# Design review: a minibinder against a DUF2271 domain

## The starting design and its site

The target was a DUF2271 domain-containing protein from Oceanospirillaceae, and the binder was a helical minibinder of 84 residues. All structures here were generated by a model, and all binding effects were predicted from them, not measured.

Target sequence: MAKFIKSVVMVGLLSGSALLHADQVSISFELPQIAVAKYQRPFVAVWVEQKGQRKALDIVGVWYDDKKWLKDIRRWWRQAGRYDQELDGVTGATKPPGSYELIWDGKDKQGNDVSGEVTLYLEAVREHGNRTLLKQKINLGSGAKQSYELTAGDEIGPVRILVGDSKNAE

Starting binder: HHHGNLSPAELRALEDEADRILRAFMNAAYEGLEARFYRRVAERGEEVDEDALDAFIERREDEVLEAHRALQRALERRIEELQQ

The two are predicted to dock like this:
Amino acid sequence: MAKFIKSVVMVGLLSGSALLHADQVSISFELPQIAVAKYQRPFVAVWVEQKGQRKALDIVGVWYDDKKWLKDIRRWWRQAGRYDQELDGVTGATKPPGSYELIWDGKDKQGNDVSGEVTLYLEAVREHGNRTLLKQKINLGSGAKQSYELTAGDEIGPVRILVGDSKNAE
Amino acid sequence: HHHGNLSPAELRALEDEADRILRAFMNAAYEGLEARFYRRVAERGEEVDEDALDAFIERREDEVLEAHRALQRALERRIEELQQ
């Protein structure tokens, strides 16, 4: 809270672009209809990594119904879940098939603006189903809008990633 | 049995402790795999490659997850014994 306030306190009209908040990242994806006898909703994780760091830079969201199965979100668990038990504000229940959106504010866990190249990950695993791991390198801090589309896997439908929806006009 | 039935709060406390143990196990297991990879890289005079590290770990994750499931079952059995 206080760290975020200090991060957005910037100087002057000539620094108007410096009053831009961190680049916001919109992650839109589909959970497909899967025609099986015993459908189970997938566990889903969305998070950010940076090359050279052992731990994930930040967690965008984790959807689960029982924490006992969180380790089956294998890469998320290895890079994020096993290190940090503070998931407040980023967790939710599993979801039915449909279209969804998560928003990452472009900040790390300490509330600092992120710049440079990072990798956004999506991972979904379904009991008695498949595991899908998708990733996209994105660049932050340029101010330019970027758009990426990822091809569907078995458990995650098409993904659209939008960078540059900053809130500087609000 | 010495403890008898557990209160809901006591059961939650035991389940929270079991979760701490399981998380510590997984952290130690992954740290062990990482240490094994770095040791082999150093012995071979190679440079660290993060993709190679990922592949090394991923090939061995099934064993870690199986051991974790075994520990989880043992902890569940212990909690059940305390409820008798």

The binder laid two helices across a mostly helical, strongly basic surface. At the center, its D54, E58, E61 and D62, all on helix 2, formed salt bridges with a cluster of target arginines, R74, R75 and R78. Farther along that helix, binder L65 and H68 rested against target K71, while binder R69 and E76 paired with target D72 and K68, respectively. In the other direction, binder E50 reached the target loop at G52.

On helix 1, binder R23 lay against target W77 and Q85, binder Y30 covered target R78 and R82, and binder E34 paired with target R54 and R82.

Each variant was made from the best design so far, called the reference, and compared with it. Below, target residues are always marked as such, and all others belong to the binder.

## The edges of the site

The first variant combined D to P at position 19, E to Y at position 50 and E to Q at position 58. With these mutations applied, binding was predicted to fall sharply. D19 had only grazed target Q85, but E50 had hydrogen-bonded to the backbone of target G52, and E58 had paired with target R75 and R78. The variant could not be placed reliably. A proline within helix 1 and the loss of a charge beside the arginines were both plausible causes.

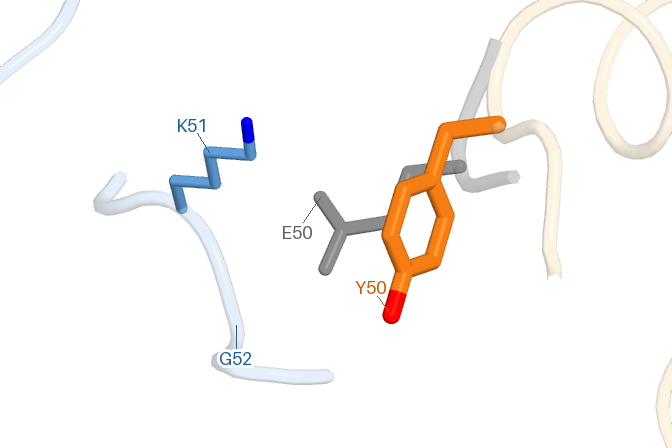
E to Y at position 50 near target K51 and G52, with the variant laid onto the earlier pose, the old side chain gray, the new one orange and target residues blue. Only one of the repeated predictions is pictured each time, with dashes for its possible hydrogen bonds; the description keeps to bonds found in a majority of the models.

Next came L to Y at position 53 and Q to M at position 72, both on helix 2. As I read the prediction, the pair was a gain for binding. L53 had made no lasting contact, whereas Y53 lay against target R54 and hydrogen-bonded to it. M72 settled onto target K68 and W69, where Q72 had only brushed the lysine. Y38 also gained a hydrogen bond to target R54. Better coverage at either end of the site may have helped, though the mutations were not separated. This variant became the reference.

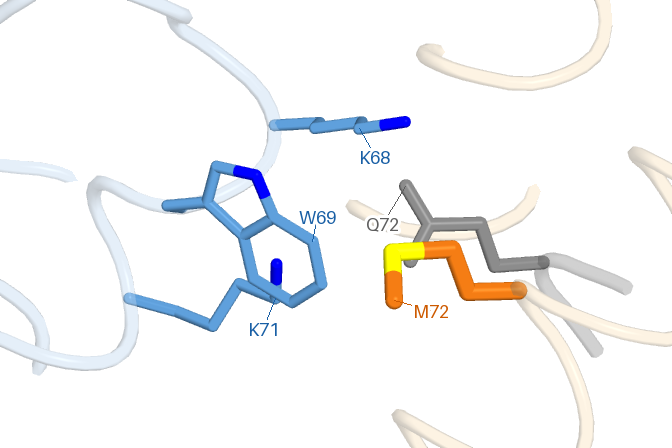
Q to M at position 72, with target K68, W69 and K71.

Another variant carried R to Q at position 23, D to Y at position 62 and R to K at position 69. For predicted binding, the set was harmful. In the reference, R23 hydrogen-bonded to the backbone of target G81 and R82, while Q23 rested on target W77 instead. Y62 and K69 found no steady partners, giving up the salt bridges to target R74 and D72. Any of these lost polar contacts could have contributed.

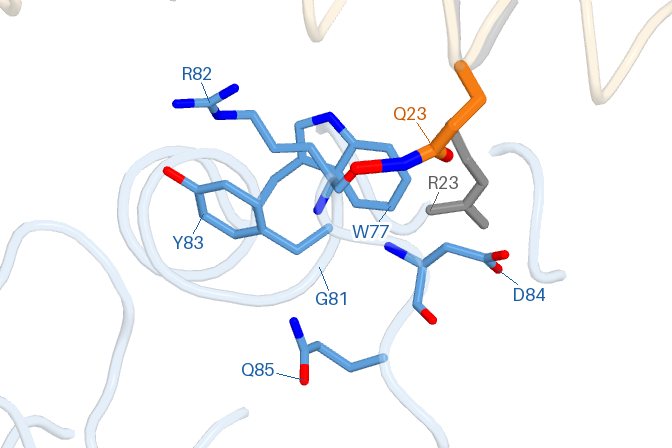
R to Q at position 23, with target W77, G81, R82 and their neighbors.

The mutation Y to D at position 38, on helix 1, was tried alone. With it in place, binding was expected to go down. The tyrosine's hydrogen bond to target R54 gave way to salt bridges with target R54 and R78, but the binder also sat differently. The extra acid may have drawn it into a poorer arrangement, so matching the target's charge did not appear sufficient.

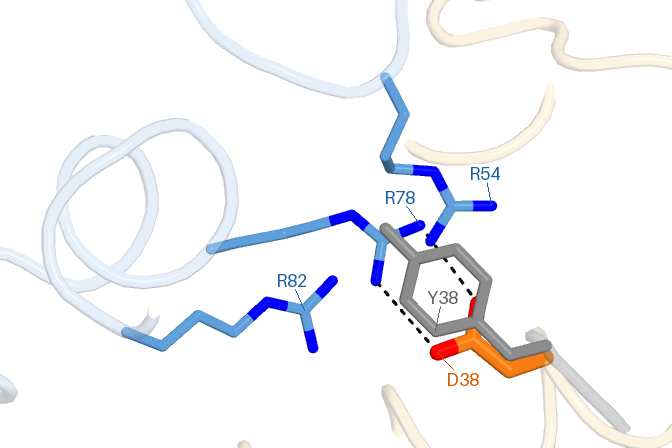
Y to D at position 38 near target R54, R78 and R82, with the old binder laid onto the new pose.

## The arginine cluster and the adjoining loop

At the center of the interface, the next mutation was E to D at position 61. I read the computed result as a loss for binding. E61 had formed a salt bridge with target R78, while D61 scarcely reached target R74 or R78. Aspartate keeps the charge but is one methylene shorter, which suggested that reach mattered here.

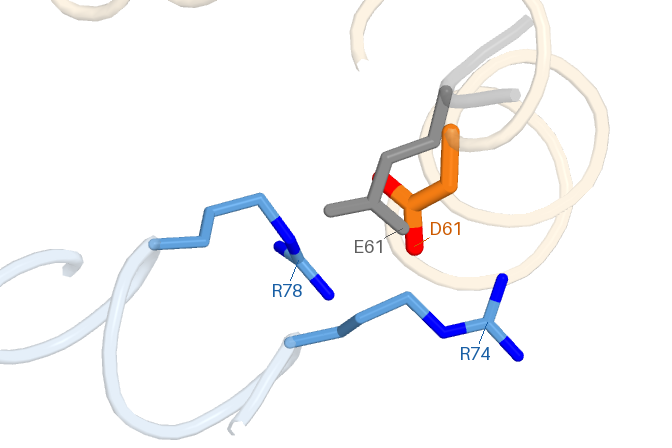
E to D at position 61, with target R74 and R78.

The following variant joined Y to K at position 38, D to E at position 54 and L to A at position 65. For modelled binding, this was very harmful. K38 lost the hydrogen bond to target R54, and A65 kept little of the leucine's contact with target R74. E54 still paired with target R75 and R78. Elsewhere, M26 gained contact with target W77, but E50 left target K51 and E58 lost its bridge to target R78. Thinner packing and added positive charge near a basic surface were likely contributors.

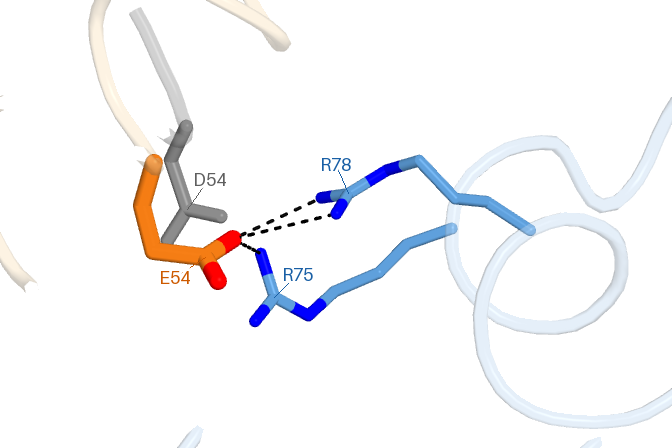
D to E at position 54, with target R75 and R78.

R to I at position 23 was then combined with D to E at position 54 and E to G at position 61. Once these were applied, predicted binding dropped steeply. The original residues had held the backbone of target G81 and R82 and the side chains of target R75 and R78. No trustworthy placement emerged for the variant. Isoleucine cannot make arginine's side-chain hydrogen bonds, and glycine both removes an acid and tends to loosen a helix, so both helices may have suffered.

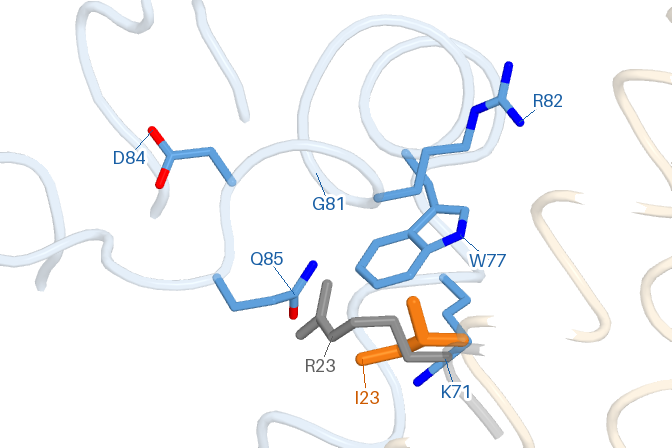
R to I at position 23, with nearby target residues including W77, G81 and R82.

Another set comprised Y to W at position 30, E to Y at position 50 and I to P at position 57. To my eye, the prediction was a heavy loss for binding. Y30 and I57 had both leaned on target R78, and E50 had met the target loop at K51 and G52. The new contacts were too uncertain to interpret. Proline probably disturbed helix 2 among its acidic residues, although the bulkier aromatics could also have interfered.

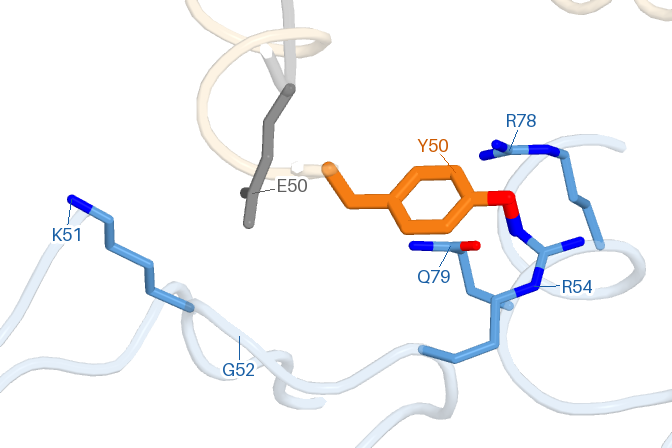
E to Y at position 50, with target K51, G52, R54, R78 and Q79.

D to E at position 54 was then tested by itself. For binding to the target, it was predicted to be harmful. The salt bridges to target R75 and R78 survived, and the only contact lost was between E50 and target K51, so the contacts explained little. The longer side chain may have nudged this end of the helix out of place.

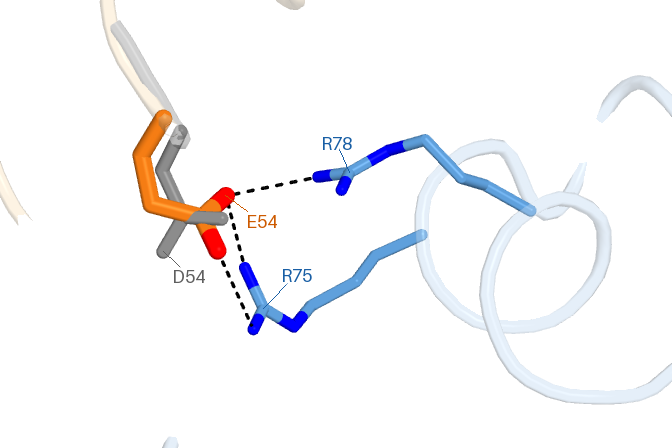
D to E at position 54, beside target R75 and R78.

The next variant carried E to K at position 50, Y to W at position 53 and R to V at position 69. With these changes, computed binding went far down. K50 found a salt bridge with target E49 but also came close to the like charge of target R75. W53 left target R54 and only skimmed target Q79, and V69 gave up the bridge to target D72. Although L65 gained contact with target K71, E58 lost its bridges to target R75 and R78, suggesting that the disturbance had spread to the center.

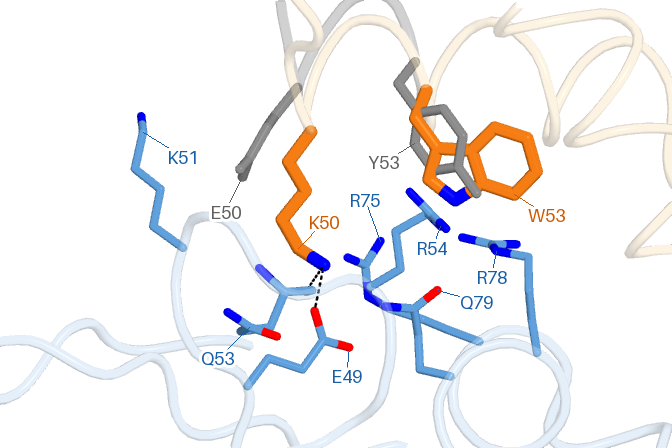
E to K at position 50 and Y to W at position 53, with target residues including E49, R54, R75 and Q79.

## The surface around target K71

L to Y at position 65, on helix 2, was tried alone. The way I see it, this was a large predicted gain for binding. In the reference, the leucine lay against target R74. The tyrosine covered both target K71 and R74 and hydrogen-bonded to that lysine's backbone. Its ring probably suited the long aliphatic stems of these basic residues, with the hydroxyl fixing it in place.

Helix 1 also engaged more fully: D19 formed a salt bridge with target K71, M26 met the same lysine, and Y30 reached target W77. This variant, retaining Y53 and M72, became the reference.

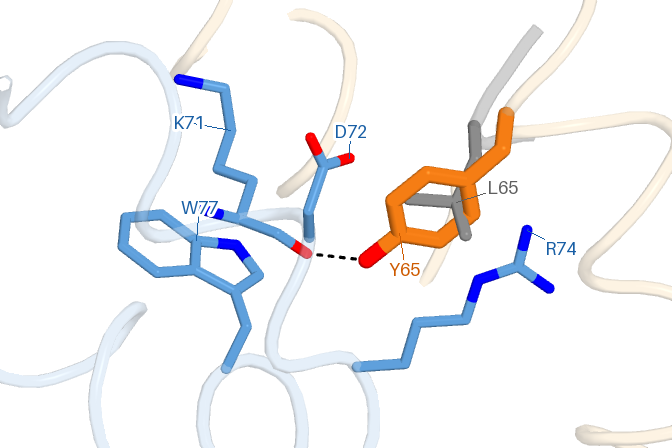
L to Y at position 65, with target K71, D72, R74 and W77.

E to K at position 34 came next, with Y to F at positions 53 and 65. For predicted binding, the combination was severely harmful. E34 had paired with target R82, whereas K34 sat near the like charge of target R54. F53 left target R54 and only grazed target R78. F65 stayed against target K71 and R74 but lacked the backbone hydrogen bond, and M26 and Y30 lost their recently gained contacts. The cost of the charge reversal could not be separated from that of the missing hydroxyls.

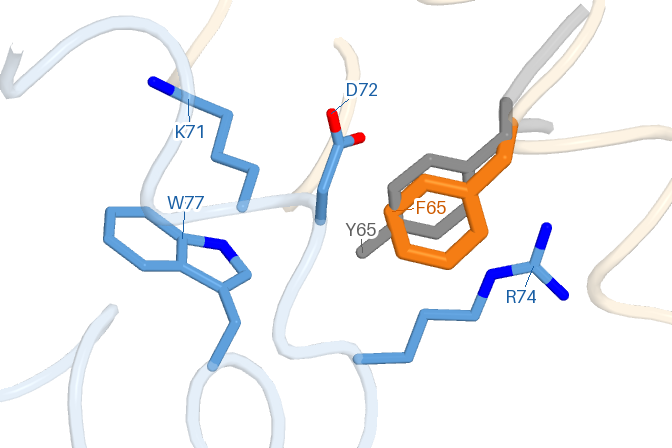
Y to F at position 65, with target K71, D72, R74 and W77.

## Target R78 and its surroundings

One variant combined L to I at position 22, E to N at position 50 and E to Y at position 61. With these applied, binding was expected to fall a long way. L22 had been in faint contact with target K71, E50 had met the target loop, and E61 had paired with target R78. The model gave no dependable arrangement. Removing the acid at position 61 was a reasonable suspect, since merely shortening it had been unfavorable.

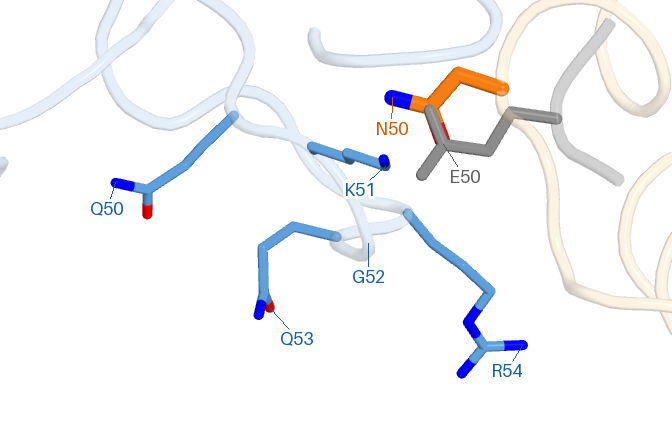
E to N at position 50, with target residues Q50 through R54.

R to S at position 23 was paired with E to R at position 61. I took the prediction as a major loss for binding. R23 had rested on target W77 in this reference, and E61 had bridged to target R78. The variant's position was unresolved, but serine offers little surface for packing, and an arginine facing the target's arginine cluster would probably be repelled.

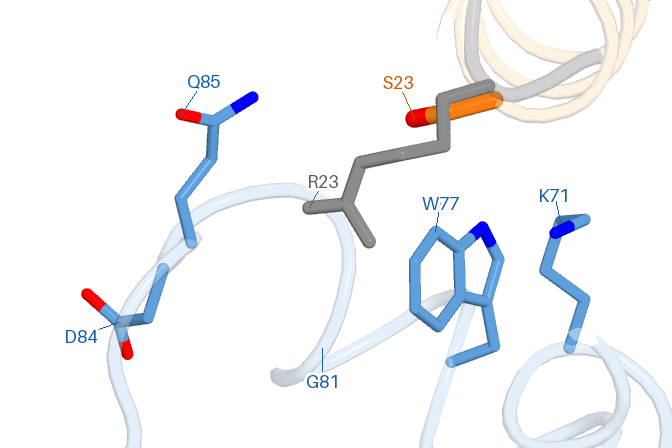
R to S at position 23 near target W77, G81 and D84, with the variant laid onto the earlier pose.

E to P at position 61 followed on its own. For modelled binding, it was very harmful. P61 made no lasting contact in place of the bridge to target R78. E58 also lost its bridge to target R75, and M26 and Y30 parted from target K71 and W77, respectively. Losses on both helices suggested a distorted backbone as well as a missing charge.

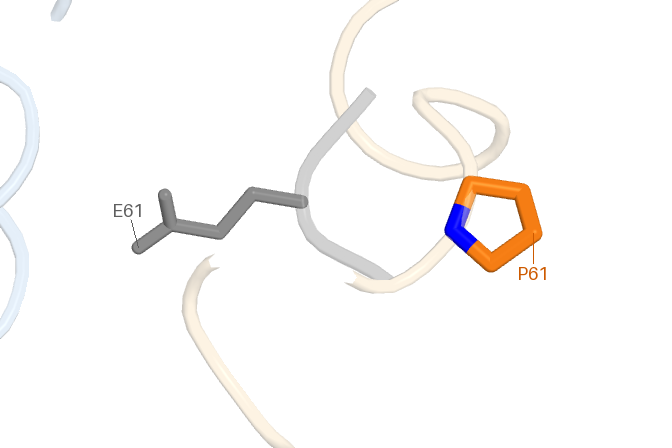
E to P at position 61, with the old binder laid onto the new pose.

On helix 1, Y to F at position 30 removed just a hydroxyl. With that mutation, predicted binding went down. F30 stayed against target W77 and R78 but no longer reached target R82. M26 replaced R23 against target W77, and E61 gained a bridge to target R74. The hydroxyl had shown no hydrogen bond to the target, so it may have served to extend or position the ring's contact.

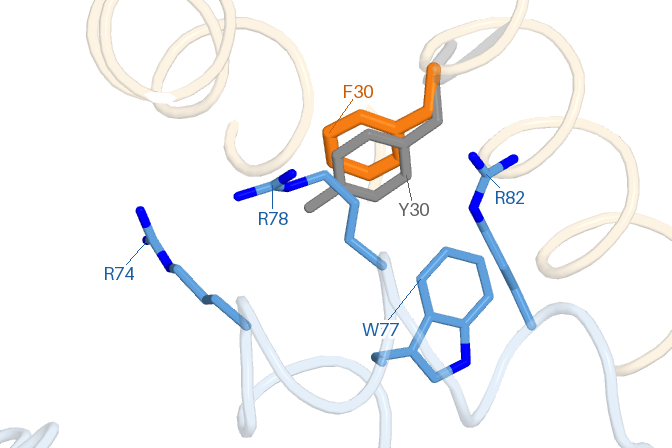
Y to F at position 30, with target R74, W77, R78 and R82.

## The flanks of helix 2

A further variant carried E to D at position 50, H to L at position 68 and R to H at position 69. As I see it, this was a predicted gain for binding. D50 kept the hydrogen bond to the backbone of target G52 and traded contact with target K51 for a salt bridge to target R54. L68 lay against target K71, as the histidine had, and H69 held target D72 by a hydrogen bond instead of a salt bridge. L22 replaced M26 against target K71, and Y30 left target W77.

The new bridge may have helped, as may the removal of an arginine near the target's lysines, but no mutation could be credited alone. All three were carried forward.

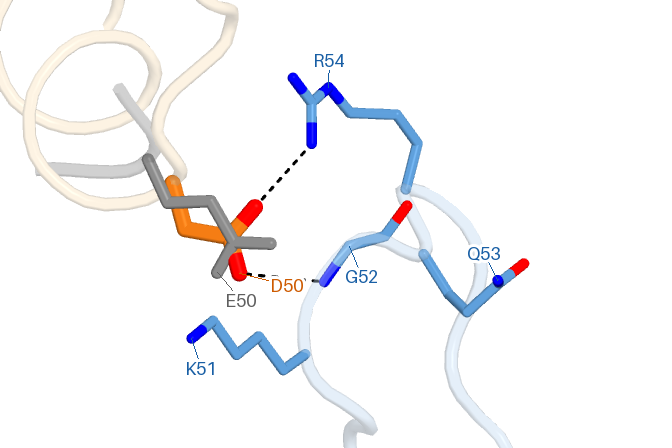
E to D at position 50, with target K51, G52, Q53 and R54.

## The whole interface

That last variant was the best overall and was predicted to bind far better than the starting design. It differed from the start by D50, Y53, Y65, L68, H69 and M72. Its confidently modelled interface also included salt bridges from D16 to target K67 and from R23 to target D84.

Final binder: HHHGNLSPAELRALEDEADRILRAFMNAAYEGLEARFYRRVAERGEEVDDDAYDAFIERREDEVYEALHALMRALERRIEELQQ

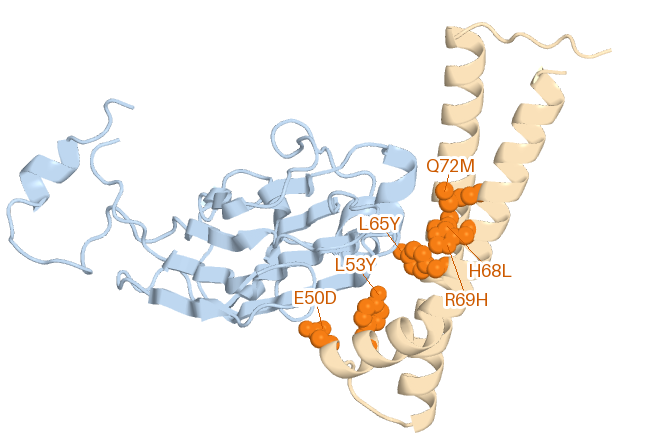
The whole final complex, with the target pale blue, the binder pale orange and the side chains that differ from the start as orange spheres.

The predictions favored an acidic stripe at binder positions 54, 58, 61 and 62, facing target R74, R75 and R78. Length mattered along with charge: aspartate was preferred at 54 and glutamate at 61. Around the stripe they favored tyrosines, most clearly at 65, where the ring lay along basic side chains and the hydroxyl reached the target backbone. Single mutations also supported tyrosine over phenylalanine at 30 and over aspartate at 38.

Evidence for the other positions came only from combinations. It favored keeping R23 and E34, placing D50 and Y53 by target R54, and setting L68, H69 and M72 against the target stretch from K68 to D72. The predictions argued against proline in either helix, against turning interface acids into bases, and against assuming that an added salt bridge would help when it also shifted the binder's pose.